# An antibody against the helical face of SycN

The surface our antibody covers on SycN, a type III secretion chaperone from Betaproteobacteria, is largely a helix rich in glutamates. Near one end lies a hydrophobic patch, and beyond the other, a terminal arginine.

The target: MSNGYADIALAEFCQRNRLPELRFDSQGLCHLLLDGDLPVTLRNVPQRQRVTVIVQVQPQLPDHPSRAWLEASLSAALNPMLDDQPGLGWHPEMGVVAYAHLDQSPDTAAQLETTLAQLAEWVRDWRETHAR

The starting antibody Fv: VH: QVQLQQSDAELVKPGASVKISCKASGYNFTNNAMHWAKQKPEQGLEWIGYINPYTGNTKYNEKFKGKATLTADKSSSTAYMQLNSLTSEDSAVYFCKRNSKDHWGQGTTLTVSS VL: DIQMTQSPASLSVSVGETVTITCRASENIFAMLAWYQQKQGKSPQLLVYAASMLADGVPSRFSGSGSGTQYSLKINSLQSEDFGSYYCQHSLSRPETFGGGTRLEIK

This is the structural model for those sequences.
């Protein structure tokens, strides 16, 4: 019976950060924009007792990716298999994204904030070093 | 192990320029941005900017545009910061640091004195 | 630019005491905040990232907390090696600004 931990976590996050009360839509998605340039999507998957935090790294694949970019991105894509975070992937509508999964629990609110902060920092560092 | 070795302390006259170096080892230099910070006695730390050593792209704190110029030499794994038109307000310790947080150079003390 | 206001500016305390240092951001920084320790003549050393995550090798007597615009670093059972200066820094946007610092001195 872990239904609603994601809703509670989102409400606490909005309150602590003085945001309007955001809600998951009918597809389980919530969108926000940090600092005007970090698109964030939260995905609630209640059937799997999971919340996924997703931060856009860049809107499109590089036209001509360097070998270094390919090696870094494919290495990052293995992080979840190695019990690390974030994972990296590409989605035709969200672009290149970094993501991390959270289990729904009474701790989800605290985990959401720290996970988002770490993910946002990771994406910012990536943009500084792998922008191609 | 990661090491960032900065150049020695400098004593210079007002109006001069100086170039501080930061030699990196123990990691892939071109895959990691190099950041710079200034610390004046009694005034704390200020972020100056960063350079992407692979592309040469830079970003500066507006306060330091025109004062600082960041460059990097991939072949020697060395980042540089040039400070121009020095005044006593530029006397400080300057640090390089990798990708923000956990690896800092030892600092380079700059003294601007007439 | 986001301003970081750190307090107190200095503090004189004895070994074994508990210390709290605070940092206020001029805007929400979404827990994108770090704490550093700096010893005299040395470079800063990371203590806390993401507001509450201890960096590797940092003793558990250090803890970070806070959200939104208000953050704290707490040092329980202060040790002699803990004296020095402490700085907060936000990493939400550029420039990444620092707090003014807190000098922690032995009483």

Antibody residues carry HC or LC, for heavy or light chain, and are numbered sequentially along each chain; residues without a prefix belong to the target. Every structure here is a prediction, and every effect on binding is computed rather than measured.

At the start, LC Phe30 lies on the hydrophobic patch. Along the helix, HC Lys101 and LC Ser91 meet Glu121, while HC His35, HC Tyr50 and LC Arg94 gather around Glu128. Each round mutates the best design so far, which we call the parent.

## Round 1: LC Phe30Gln + LC Ala31Val

With LC Phe30Gln + LC Ala31Val, predicted affinity is far lower. In the parent, the phenylalanine rests against Phe13, Asn17, Leu19 and Leu34, and the alanine against Glu113. The variant has no reliable placement, so we can only infer that a polar amide is a poor substitute for the ring, or that valine crowds its site.

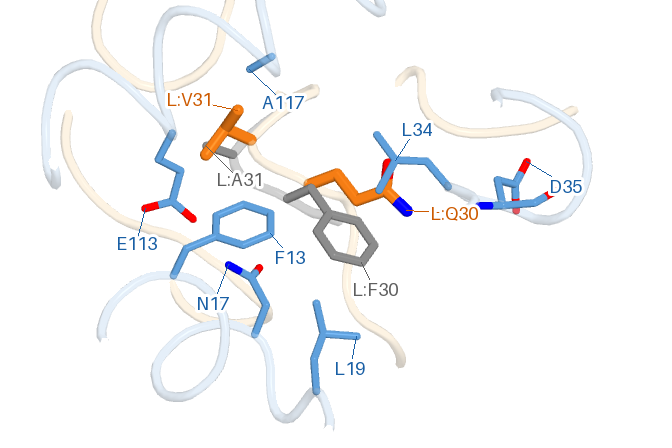
LC Phe30Gln + LC Ala31Val overlaid on the parent's pose, with old side chains gray, new ones orange, and target residues, including Phe13, Leu34 and Glu113, blue. Each close-up shows one of several predicted models, with close polar atoms joined by dashes; the description keeps to bonds found in a majority of the models.

## Round 2: LC Ser91His + LC Arg94Trp

This pair is predicted to be strongly deleterious. The serine's hydrogen bond to Glu121 and the arginine's salt bridge to Glu128 give way to rings that only graze the helix. New contacts elsewhere, including a hydrogen bond from HC Ser100 to Asp125, apparently cannot compensate.

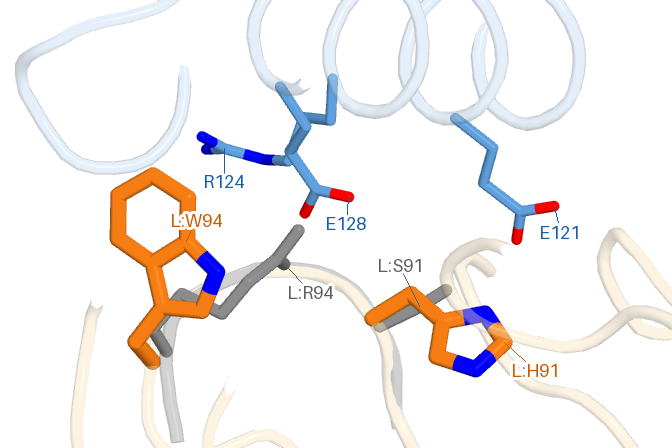
LC Ser91His + LC Arg94Trp beside Glu121, Arg124 and Glu128.

## Round 3: HC Asn31Gln + HC Ala33Lys

Lengthening these two side chains gives a much poorer predicted binder. Both originals lightly brush the end of the helix around Thr129, and the variant finds no dependable pose. Lysine might seem a good partner for nearby Glu128, but there may be too little room for it.

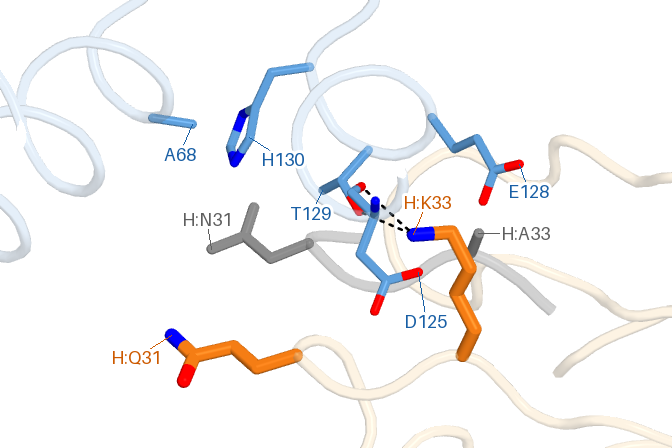
HC Asn31Gln + HC Ala33Lys with Glu128, Thr129 and His130.

## Round 4: HC Asn32Tyr + LC Ser91Asp

By the model, this variant is less likely to bind. The tyrosine skims Thr129, just as the asparagine does. The aspartate, however, replaces a hydrogen bond to Glu121 with a negative charge beside that negative side chain, making repulsion the likelier cause.

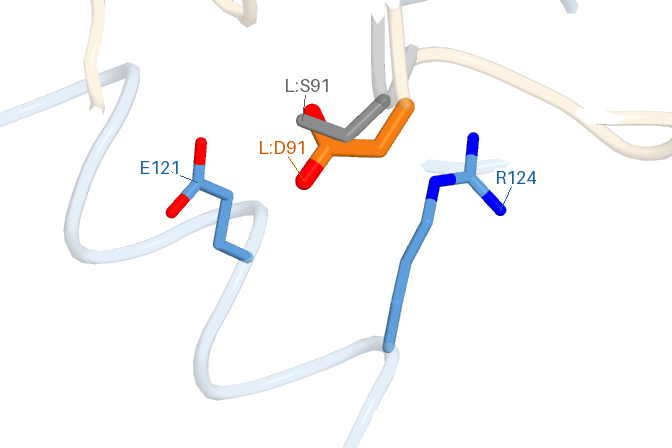
LC Ser91Asp beside Glu121 and Arg124.

## Round 5: HC Asn32Ala + LC Met32Val

Predicted affinity is higher with HC Asn32Ala + LC Met32Val, and this becomes the parent. Methionine spreads across Ala117, Ala120 and Glu121, whereas valine rests on Ala117 alone. The heavy-chain position stays in marginal contact with Thr129, and LC Met53 gains contact with Thr114.

Perhaps smaller side chains let the loops settle more comfortably against the helix, though we cannot assign the gain to either mutation.

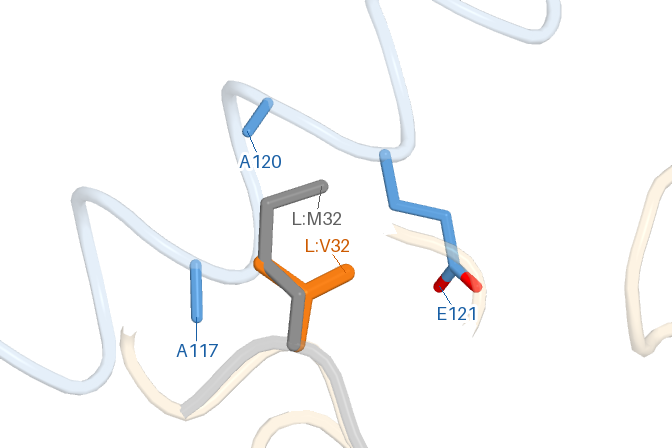
LC Met32Val against Ala117, Ala120 and Glu121.

## Round 6: HC Ala32Ser + HC Tyr54Gly

These mutations are predicted to be neutral, so the parent stays. Serine, like alanine, hardly reaches Thr129. Glycine gives up the tyrosine's contact with Ala68, which suggests that this ring contributes little.

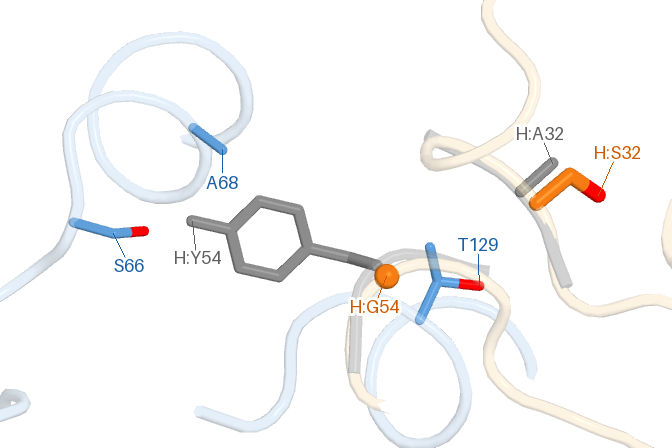
HC Ala32Ser + HC Tyr54Gly with Ser66, Ala68 and Thr129.

## Round 7: LC Phe30Asn + LC Ser91Ile

Here we get a far poorer predicted binder. The parent has a ring on Phe13, Asn17 and Leu34 and a hydroxyl bonded to Glu121; the variant cannot be placed with confidence. Asparagine offers little hydrophobic surface, and isoleucine's side chain cannot hydrogen-bond, so either could be responsible.

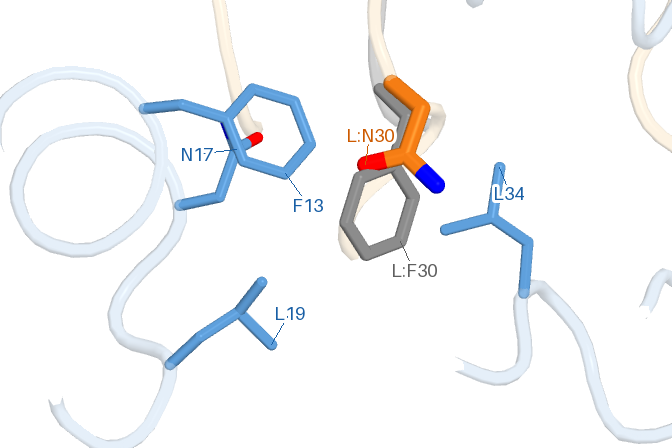
LC Phe30Asn overlaid on the parent's pose, among Phe13, Asn17, Leu19 and Leu34.

## Round 8: HC Thr55Asn + HC Asn57Glu

HC Thr55Asn + HC Asn57Glu is predicted to be beneficial, and both mutations are carried forward. Neither original residue has a stable contact with the target. Now the glutamate forms a salt bridge with Arg132, which the new asparagine also brushes. Pairing opposite charges at the rim is a plausible explanation, although the two mutations are not tested separately.

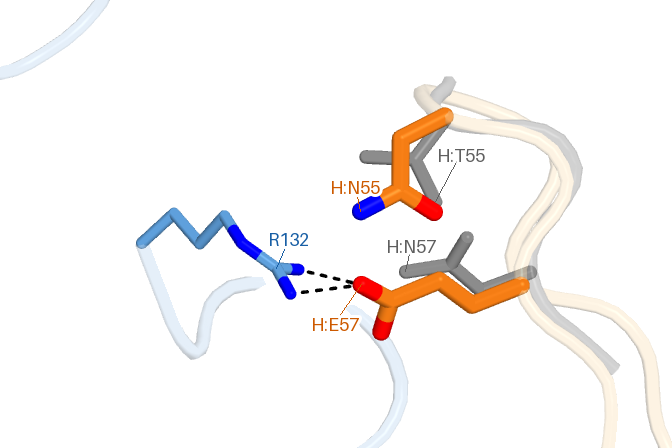
HC Thr55Asn + HC Asn57Glu near Arg132.

## Round 9: HC Tyr50His + LC Arg94Asn

Against the new parent, predicted affinity is much lower. Histidine keeps the tyrosine's packing against Glu128, but asparagine trades the salt bridge to that residue for a hydrogen bond to Arg124. Elsewhere, HC Ser100 loses a backbone hydrogen bond to Asp125, and LC Glu27 approaches the similarly charged Asp35. A neutral amide may be unable to hold the interface as arginine does.

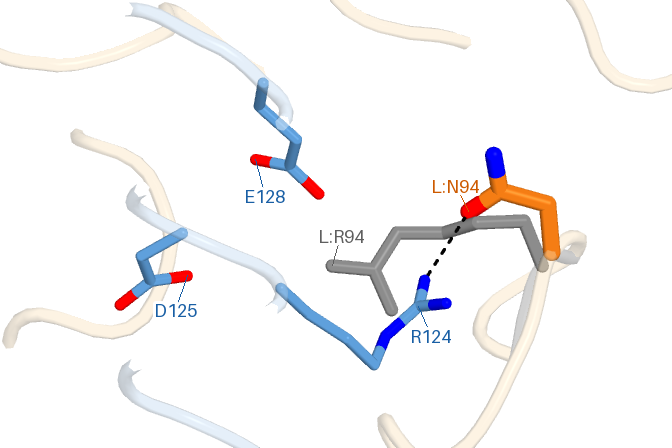
LC Arg94Asn with Arg124, Asp125 and Glu128.

## Round 10: HC Thr30Val + LC Arg94Ser

This combination is predicted to be harmful. Valine, like threonine, only grazes Thr129 and His130, while serine loses the arginine's hold on Glu128. LC Glu96 now sits near that glutamate, and the bridge from HC Lys101 to Glu121 disappears too. The arginine probably helps balance charge where acidic groups from both proteins meet.

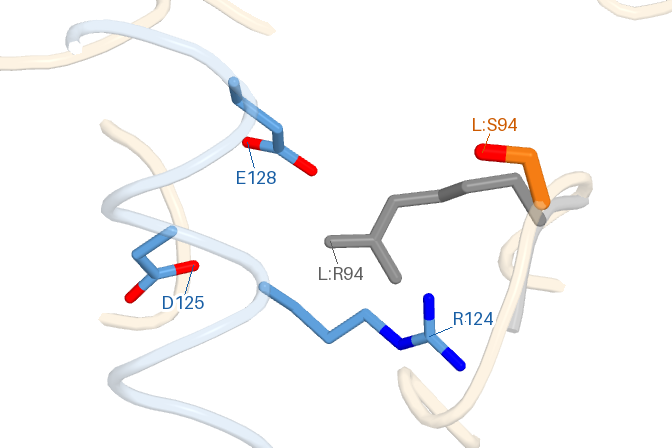
LC Arg94Ser near Arg124, Asp125 and Glu128.

## Round 11: LC Ala31Lys + LC Ser91Arg

Adding these two positive charges makes binding less likely, by the model. Locally, things look attractive: lysine keeps the contact with Glu113 and adds a hydrogen bond to Thr114, while arginine replaces serine's hydrogen bond to Glu121 with a salt bridge.

But HC Lys101 loses its own bridge to Glu121, and LC Asn28 no longer packs against Asn17. The arginine seems to displace an existing partner.

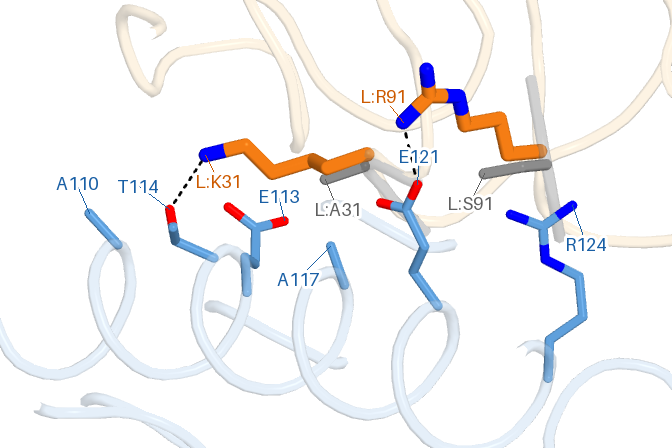
LC Ala31Lys + LC Ser91Arg with Glu113, Thr114 and Glu121.

## Round 12: HC Tyr54Gly + HC Glu57Asn

The pair is predicted to be harmless, with no gain, and we keep the parent. Both the ring's contacts with Ser66 and Ala68 and the salt bridge to Arg132 vanish without replacement. The contacts do not explain this tolerance, and it cautions us against crediting round 8 to the bridge alone.

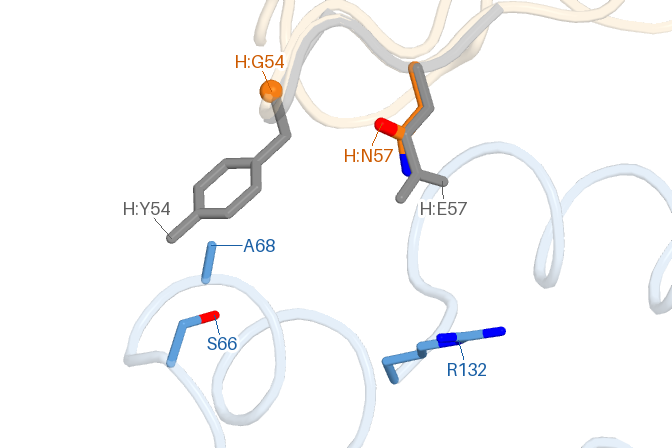
HC Tyr54Gly + HC Glu57Asn with Ser66, Ala68 and Arg132.

## Round 13: HC Asn99Gly + HC Lys101Thr

Predicted affinity is lower after these mutations. Glycine loses most of the asparagine's contact with Asp125, and threonine offers Glu121 a hydrogen bond in place of a salt bridge. LC Ala50 and LC Met53 also leave Thr114. Lost charge pairing and a more flexible loop could both contribute.

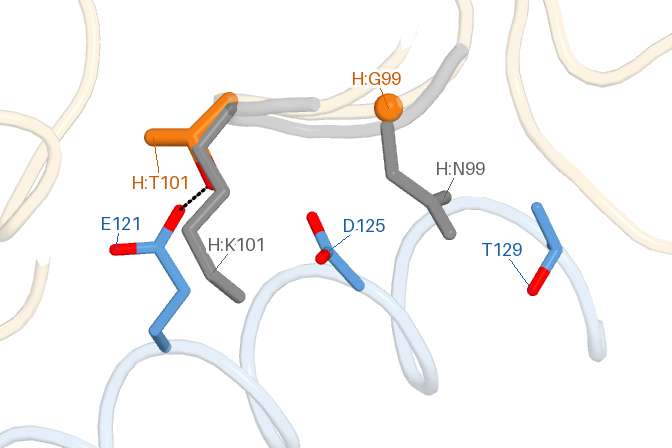
HC Asn99Gly + HC Lys101Thr beside Glu121, Asp125 and Thr129.

## Round 14: HC Glu57Gly + HC Asp102Asn

Removing these two acids is predicted to be deleterious. Glycine drops the bridge to Arg132, a loss tolerated in round 12. HC position 102 has no lasting target contact before or after, yet HC Ser100 loses its hydrogen bonds to Asp125, and like charges approach each other at Glu121 and Arg124. The aspartate may support the loop's shape indirectly.

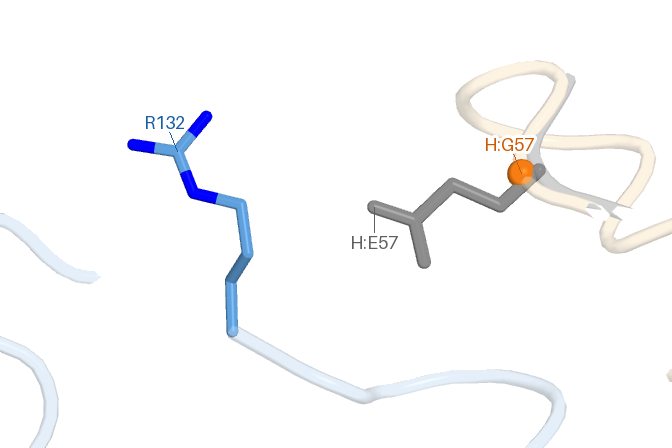
HC Glu57Gly near Arg132.

## Round 15: HC Asn55Glu + LC Ala50Phe

This variant is far less likely to bind, according to the model. In the parent, the asparagine just reaches Arg132, while the alanine sits against Thr114 and Gln118. No trustworthy pose emerges, but a reasonable guess is that phenylalanine is too large for the alanine's space.

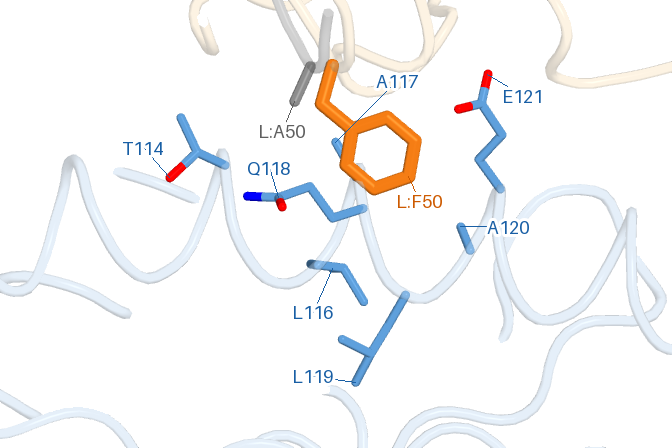
LC Ala50Phe overlaid on the parent's pose, beside Thr114, Ala117 and Gln118.

## Round 16: HC Asn31Asp + LC Leu92Ser

Together these are predicted to be very harmful. The asparagine packs against His130 and bonds to it through its backbone; aspartate only skims it. Serine keeps the leucine's backbone bond to Arg124 and exchanges packing on Asp35 for a hydrogen bond. HC Ser100 also loses its bonds to Asp125, so one new polar contact seems a poor return for this wider loosening.

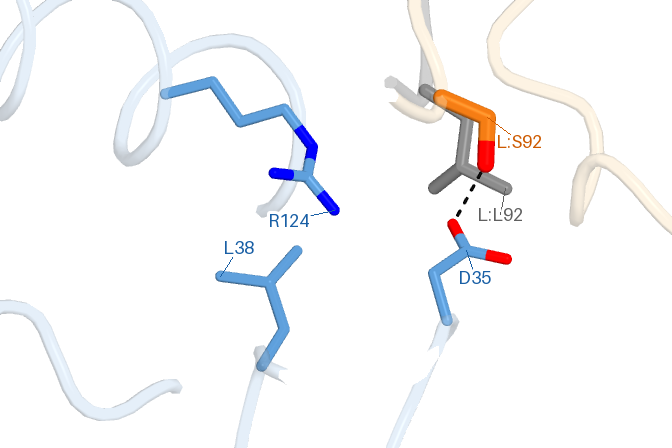
LC Leu92Ser with Asp35, Leu38 and Arg124.

## HC Asn32Ala + HC Thr55Asn + HC Asn57Glu + LC Met32Val

The best design overall combines the mutations of rounds 5 and 8. It is a far better predicted binder than the start, with a confidently modelled interface.

Its sequence: VH: QVQLQQSDAELVKPGASVKISCKASGYNFTNAAMHWAKQKPEQGLEWIGYINPYNGETKYNEKFKGKATLTADKSSSTAYMQLNSLTSEDSAVYFCKRNSKDHWGQGTTLTVSS VL: DIQMTQSPASLSVSVGETVTITCRASENIFAVLAWYQQKQGKSPQLLVYAASMLADGVPSRFSGSGSGTQYSLKINSLQSEDFGSYYCQHSLSRPETFGGGTRLEIK

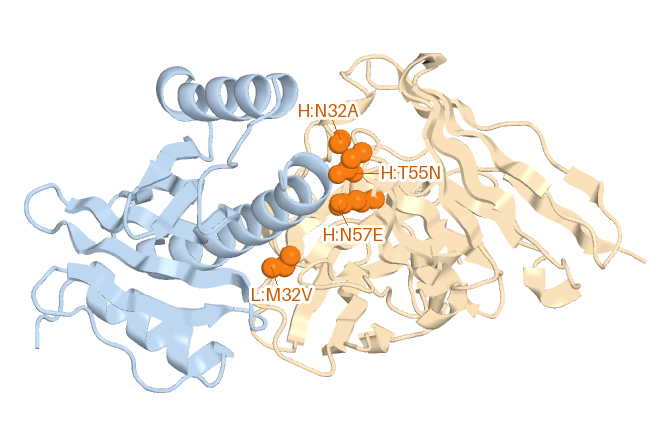
The whole final complex, with SycN pale blue, the antibody pale orange, and side chains that differ from the start as orange spheres.

## What SycN wants from a binder

Because the mutations come in pairs, our lessons about single positions remain inferences. Along the acidic helix, the predictions favor well-placed positive charges: LC Arg94 at Glu128 and HC Lys101 at Glu121. Small hydrogen-bonding side chains accompany them, LC Ser91 at Glu121 and HC Ser100 at Asp125.

They also favor an aromatic ring at LC position 30 for Phe13 and Leu34, leucine at LC 92, compact valine at LC 32, and alanines at LC 50 and HC 33, close to the helix. At the rim, HC Asn55 with HC Glu57 is favored, although the Arg132 bridge and the HC Tyr54 ring appear dispensable.

What the predictions discourage is a polar residue on the hydrophobic patch, extra bulk against the helix, an acid facing Glu121, or a new charge that takes over an existing salt bridge.